Student: The target is a bacterial hydrogenase formation chaperone of the HypC/HybG/HupF family: MCLGVPGKIVDIYEKSSLRMGKVDFSGVTREACLEYVPDAQIGDYTVIHVGFAISLLSEEEAMASLETLREIVDLEDELGLNDPISGQTSTNQSTS

The starting binder is an antibody Fv: VH: QVQLQESGPGLVKPSETLSLTCTVSGYSTSGPYFWNWIRQPFGKGLEWMGYINFRGTPVFNPSLKNRVTISRDTSKNQFSLKLSSVTAADTAVYYCARYDIADGNWYWGQGTTVTVSS VL: DIQMTQSPSSLSASVGDRVTITCRASQDASDMLNWYQQKPGKAPKLLIYYADELASGVPSRFSGSGSGTDYTFTISSLQPEDIATYFCQQDYSDPDTFGGGTKLEIK

How does it sit?

Tutor: All structures and outcomes here are computed, and none is measured in an assay. Numbering runs sequentially along each chain. The heavy loops cover a largely hydrophobic patch around target Leu18, Met20 and Phe52, and reach Ser16 and Glu35. The light loops meet Asp11, Tyr13, Lys22, Thr29 and Arg30. Both chains touch target Lys15 and Glu31.

Student: The first candidate has heavy Phe34Tyr and Asn53Gln with light Ser30Pro and Asp94Ser. Heavy Phe34 rests against target Lys15 and Leu18, while Asn53 touches Leu18 and hydrogen-bonds to Ser16. Light Ser30 bonds to target Asp11 and Lys22, and Asp94 grazes Lys15 and Ser16. What happens?

Tutor: It ranks far lower than the start, with no reliable placement on the target. Proline lacks serine's hydroxyl and backbone NH, which may matter, but no single mutation can be blamed.

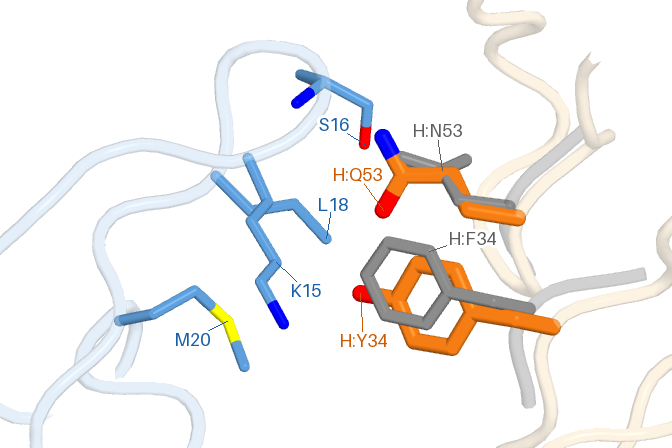
Heavy Phe34Tyr and Asn53Gln are overlaid on the earlier pose, with old side chains gray, new ones orange, and target Lys15, Ser16, Leu18 and Met20 blue. In every panel, a dashed line is a polar contact in that particular model; some don't hold up in repeat predictions, and the text doesn't count them.

Student: What about heavy Tyr99Pro with light Ser30Thr, Tyr92Leu and Asp94Ser? Heavy Tyr99 hydrogen-bonds to target Glu31, and light Tyr92 bonds to target Asp11 and lies against Tyr13.

Tutor: A much weaker binder is expected, and its pose is uncertain. Losing both tyrosines' rings and hydroxyls is a plausible cause.

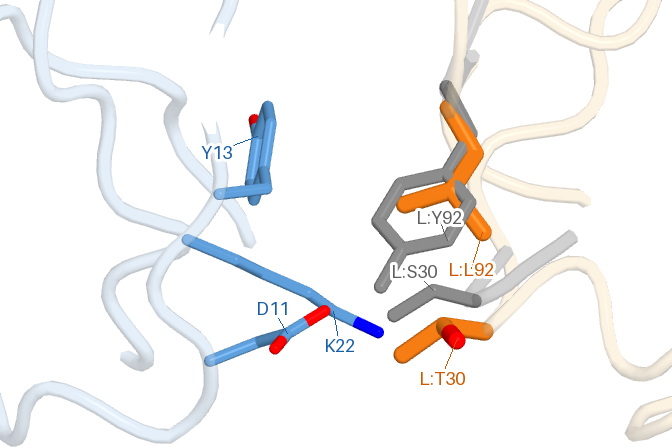
Light Tyr92Leu and Ser30Thr are overlaid on the earlier pose by target Asp11, Tyr13 and Lys22.

Student: And light Tyr92Ala alone, at that Asp11 and Tyr13 contact?

Tutor: It ranks far lower, again without a dependable pose. This isolates the tyrosine, suggesting that its hydrogen bond, its packing or both help anchor the light chain.

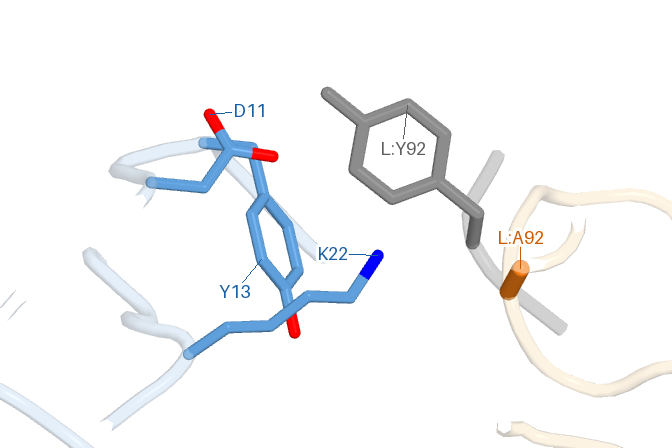
Light Tyr92Ala is shown with target Asp11, Tyr13 and Lys22.

Student: Next come heavy Val59Thr and light Met32Leu. The valine touches target Ser16, and the methionine touches Lys22 and Glu31.

Tutor: This ranks higher and becomes the running best. Heavy Thr59, similar in shape to valine, adds a hydrogen bond to target Ser16, although heavy Asn53 loses one there. Light Leu32 settles against target Tyr13, and light Asp91 gains a salt bridge to Lys15. Either mutation could be responsible.

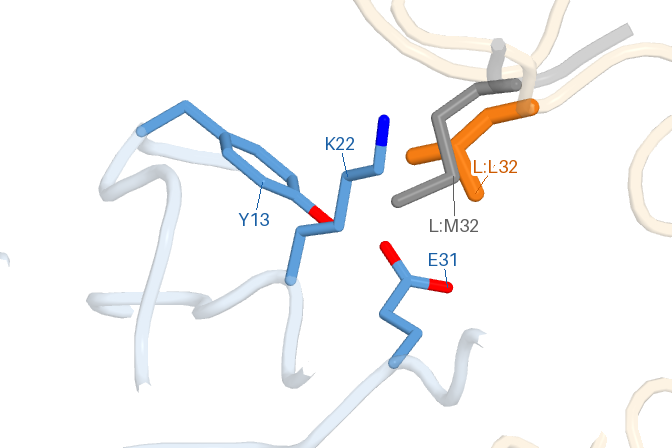
Light Met32Leu is shown with target Tyr13, Lys22 and Glu31.

Student: Suppose we add heavy Phe34Tyr, Phe54Lys and Thr59Ile with light Glu53Asp. Heavy Phe34 still meets target Lys15 and Leu18, Phe54 covers Leu18, Cys33 and Phe52, and Thr59 bonds to Ser16. Light Glu53 only skims target Val28 and Arg30.

Tutor: That ranks far below the running best, with no clear pose. A charged lysine probably suits the hydrophobic patch poorly, and isoleucine has no hydroxyl for Ser16.

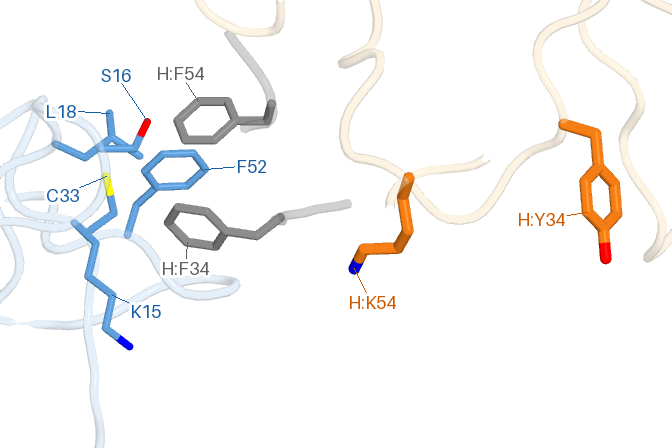
Heavy Phe34Tyr and Phe54Lys are overlaid on the earlier pose by target Lys15, Leu18, Cys33 and Phe52.

Student: How about heavy Ile101Val? The isoleucine sits against target Met20, Glu31 and Gly51.

Tutor: It is expected to be a stronger binder and is carried forward. Valine keeps those contacts and adds target Ala32, while heavy Phe34 reaches Met20 and the heavy Pro58 backbone bonds to Ser16. The shorter side chain may let the loops seat more closely.

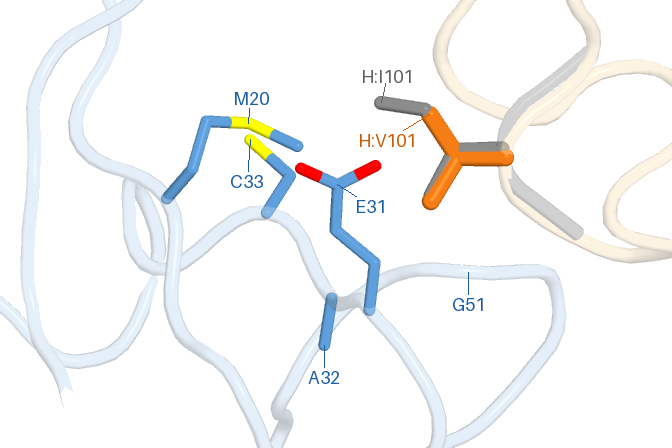
Heavy Ile101Val is shown with target Met20, Glu31, Ala32 and Gly51.

Student: Now take heavy Ser30Asp, Asn53His, Tyr99Lys and Asn105Ile. Ser30 grazes target Val50 and Phe52, Asn53 bonds to the Ser16 backbone, Tyr99 bonds to Glu31, and Asn105 makes no lasting contact.

Tutor: The combination ranks higher, making it the running best. Heavy Lys99 forms a salt bridge with target Glu31, and His53 keeps the backbone bond while leaning on Leu18. Heavy Asp30 and Ile105 have no stable target partner. Pairing with Glu31's negative charge is an appealing explanation, but no candidate isolates it.

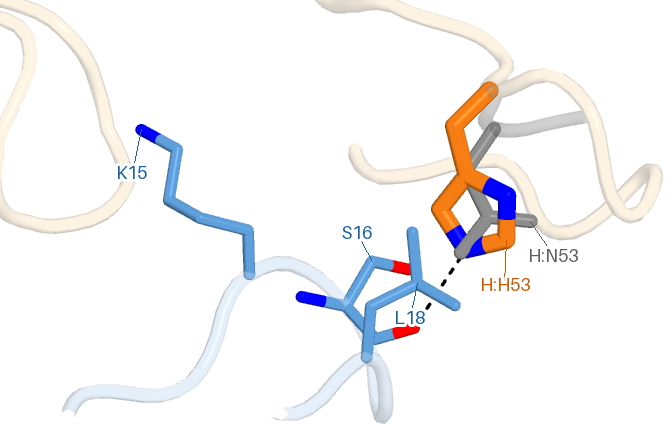
Heavy Asn53His is shown with target Lys15, Ser16 and Leu18.

Student: What does heavy Trp35Gln do? That tryptophan has no consistent contact with the target.

Tutor: The rank stays about level, so it is not kept. Glutamine does not engage the target either, and contacts elsewhere are both gained and lost.

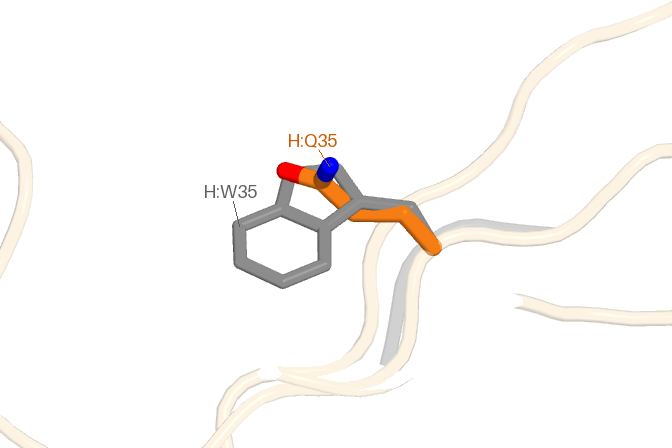
Heavy Trp35Gln is shown with no target residue near enough to draw.

Student: And light Asp91Lys with Tyr92Leu? Asp91 holds target Lys15 by a salt bridge and a backbone hydrogen bond, and sits near the like-charged Glu31. Tyr92 still meets target Asp11 and Tyr13.

Tutor: Expect a much weaker binder, with no trustworthy pose. Lysine could repel target Lys15, but losing the tyrosine might be enough by itself.

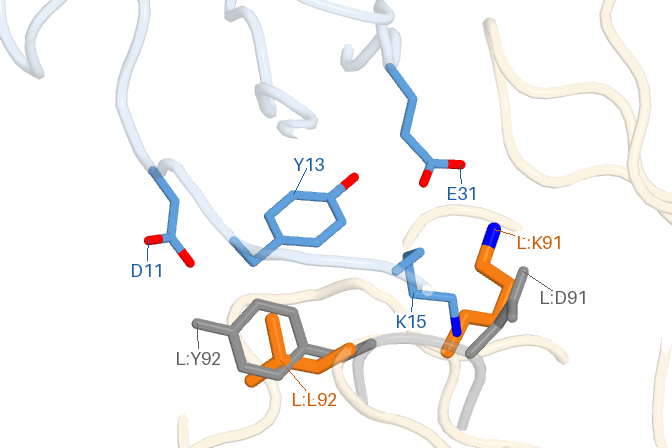
Light Tyr92Leu and Asp91Lys are overlaid on the earlier pose by target Asp11, Tyr13, Lys15 and Glu31.

Student: Another candidate has heavy Tyr51Glu with light Asp91Trp, Asp94Trp and Asp96Tyr. The tyrosine lies against target Lys15 and Ser16, and each aspartate now forms a salt bridge with Lys15.

Tutor: It ranks far lower and cannot be placed with confidence. Bulky aromatics replace the acidic cluster around Lys15, probably crowding it and leaving its charge poorly matched.

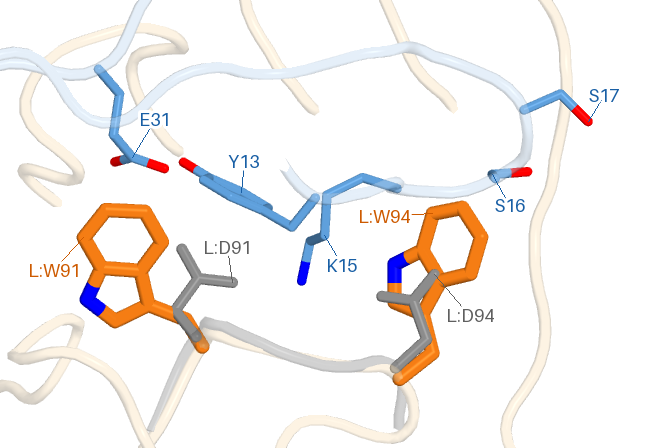
Light Asp94Trp and Asp91Trp are overlaid on the earlier pose by target Tyr13, Lys15, Ser16 and Glu31.

Student: What of heavy Pro32Val, where proline rests on target Gly51 and Phe52?

Tutor: It ranks about the same, and proline stays. Valine also reaches target Cys33, but heavy Val101 loses Gly51. Either small nonpolar residue seems to serve.

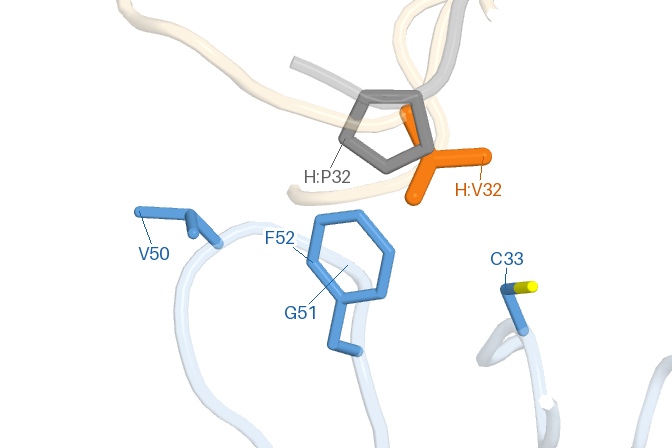
Heavy Pro32Val is shown with target Cys33, Gly51 and Phe52.

Student: How do heavy Phe34His and light Asp91Thr fare? Both original residues contact target Lys15, and the phenylalanine also touches Leu18.

Tutor: Together they rank far lower, leaving the pose unresolved. Histidine is a more polar partner for Leu18, and threonine cannot form the salt bridge, so both may contribute.

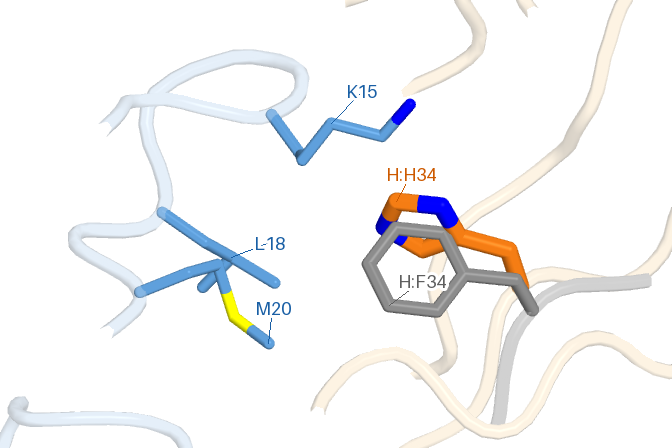
Heavy Phe34His is overlaid on the earlier pose by target Lys15, Leu18 and Met20.

Student: Consider heavy Val101Phe and Ala102Gly. Valine contacts target Met20, Glu31 and Gly51, and alanine contacts Val50.

Tutor: This is expected to be a weaker binder. The ring keeps Gly51 but trades Met20 and Glu31 for Leu18, Cys33 and Phe52. Glycine gives up Val50 and gains a backbone bond to Glu31. Heavy Phe54 loses target Cys33, so the new ring may be competing for an occupied patch.

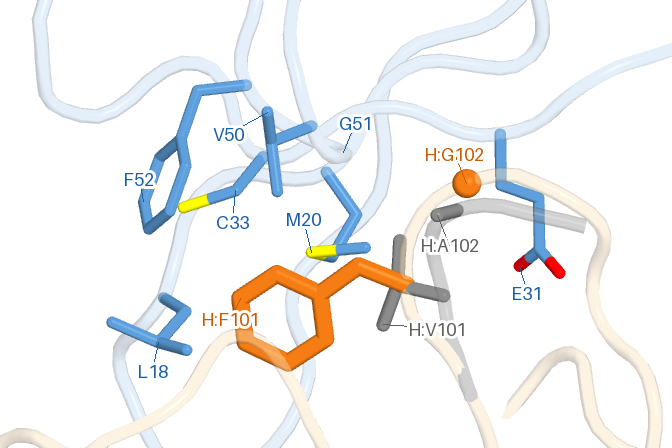
Heavy Val101Phe and Ala102Gly are shown with target Leu18, Met20, Glu31, Cys33, Val50 and Phe52.

Student: What about heavy Arg55Asn and Thr57Leu with light Ser93Glu and Asp94Leu? Heavy Arg55 touches target Leu18, pairs with Glu35 and bonds to Tyr36, while Thr57 brushes Ser16. Light Ser93 brushes target Lys15, while Asp94 pairs with it and bonds to the Ser16 backbone.

Tutor: The candidate ranks far lower. Heavy Asn55 and Leu57 scarcely reach the target, light Glu93 makes no lasting contact, and light Leu94 merely rests on Lys15. The lost salt bridges are a likely cost.

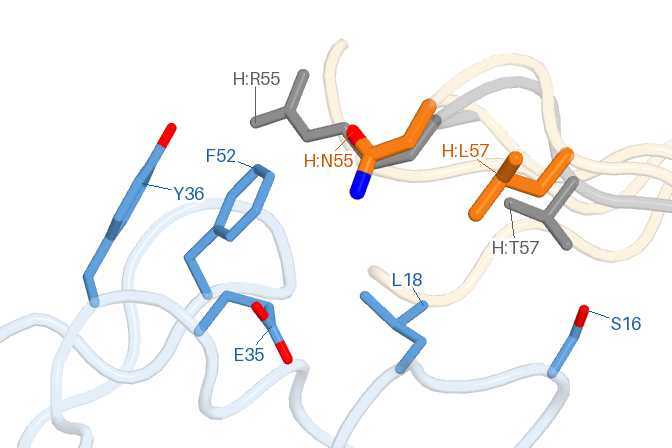
Heavy Arg55Asn and Thr57Leu are shown with target Ser16, Leu18, Glu35 and Tyr36.

Student: And heavy Phe54Leu with light Tyr92Trp? The phenylalanine spans target Leu18, Cys33 and Phe52, and the tyrosine meets Asp11 and Tyr13.

Tutor: Much weaker binding is predicted. Leucine retains only Leu18, and tryptophan keeps the packing but lacks the Asp11 hydrogen bond. Each seemingly conservative swap drops something specific, though their shares are unknown.

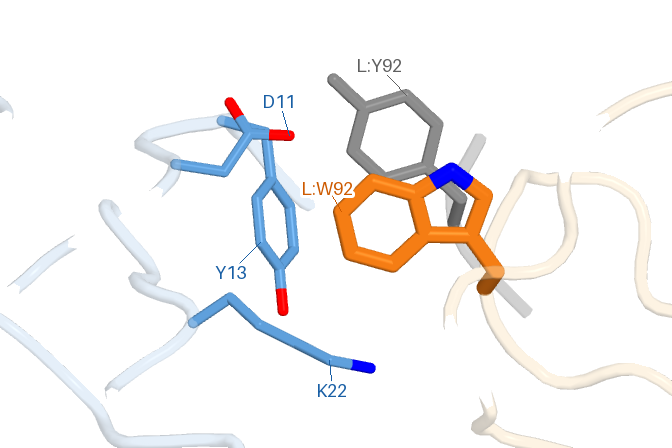
Light Tyr92Trp is shown with target Asp11, Tyr13 and Lys22.

Student: What happens with light Asp91Arg alone, where aspartate pairs with target Lys15 close to Glu31?

Tutor: It ranks lower. Arginine keeps the backbone bond to Lys15 but forms its salt bridge with Glu31 instead. Since heavy Lys99 already pairs with Glu31, the Lys15 bridge appears more valuable.

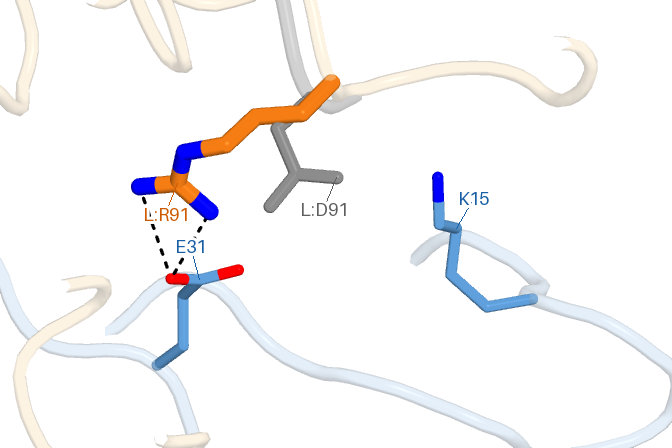
Light Asp91Arg is shown with target Lys15 and Glu31.

Student: How about heavy Ala102Met, at the contact with target Val50?

Tutor: Predicted binding is essentially unchanged, so alanine remains. Methionine still touches only Val50, and its extra length apparently adds little.

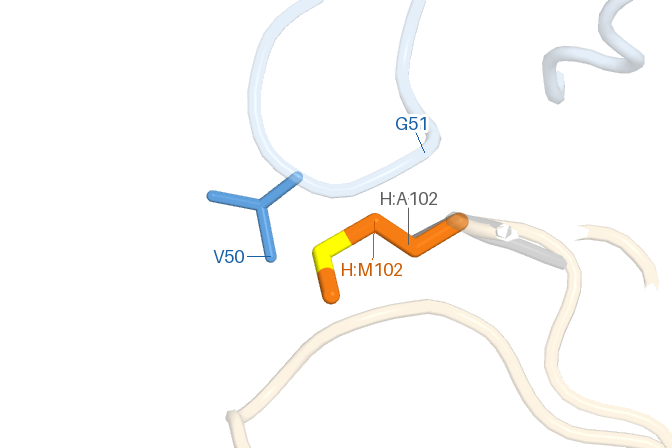
Heavy Ala102Met is shown with target Val50 and Gly51.

Student: And heavy Thr57Ser with light Glu53Leu? The threonine grazes target Ser16, while the glutamate now pairs with Arg30 and bonds to the Thr29 backbone.

Tutor: This roughly ties with the running best and is not adopted. Serine gains hydrogen bonds to Ser16, while leucine only skims target Val28, Thr29 and Arg30. Gain and loss may cancel, or both may be minor.

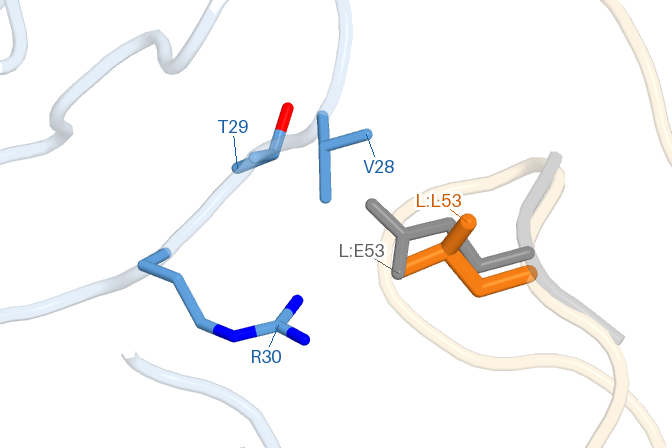
Light Glu53Leu is shown with target Val28, Thr29 and Arg30.

Student: Which design is best overall?

Tutor: It carries heavy Ser30Asp, Asn53His, Val59Thr, Tyr99Lys, Ile101Val and Asn105Ile with light Met32Leu. It ranks far higher than the start, with a confidently predicted interface.

Its sequence is: VH: QVQLQESGPGLVKPSETLSLTCTVSGYSTDGPYFWNWIRQPFGKGLEWMGYIHFRGTPTFNPSLKNRVTISRDTSKNQFSLKLSSVTAADTAVYYCARKDVADGIWYWGQGTTVTVSS VL: DIQMTQSPSSLSASVGDRVTITCRASQDASDLLNWYQQKPGKAPKLLIYYADELASGVPSRFSGSGSGTDYTFTISSLQPEDIATYFCQQDYSDPDTFGGGTKLEIK

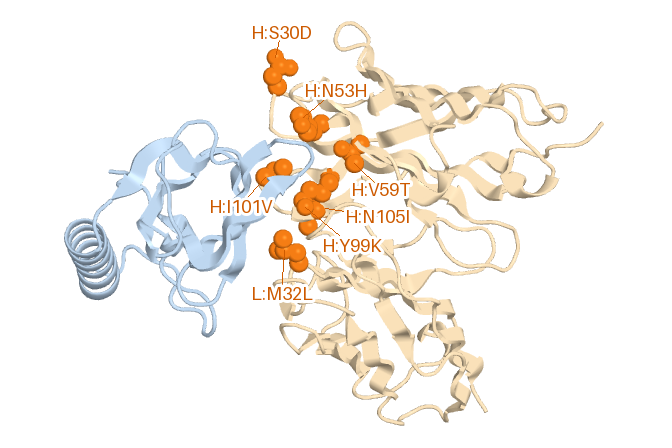
The final complex shows the target in pale blue and the binder in pale orange, with side chains changed from the start as orange spheres.

Student: So what does this target want from a binder?

Tutor: The clearest evidence comes from single mutations. The predictions favor light Tyr92 against target Asp11 and Tyr13, acidic light Asp91 beside Lys15, and compact heavy Val101 by Met20 and Gly51.

Grouped mutations suggest the rest, less certainly. They favor aromatic heavy Phe34 and Phe54 around target Leu18, and acidic light Asp94 and Asp96 around Lys15. They also favor positive heavy Lys99 and Arg55 facing target Glu31 and Glu35, hydrogen-bonding heavy His53 and Thr59 at Ser16, and nonpolar light Leu32 by Tyr13.

Heavy positions 32, 35 and 102 tolerate the single swaps tried. The predictions disfavor stripping the acids from around target Lys15, replacing light Tyr92, and combinations that shrink, charge or crowd the side chains on the hydrophobic patch.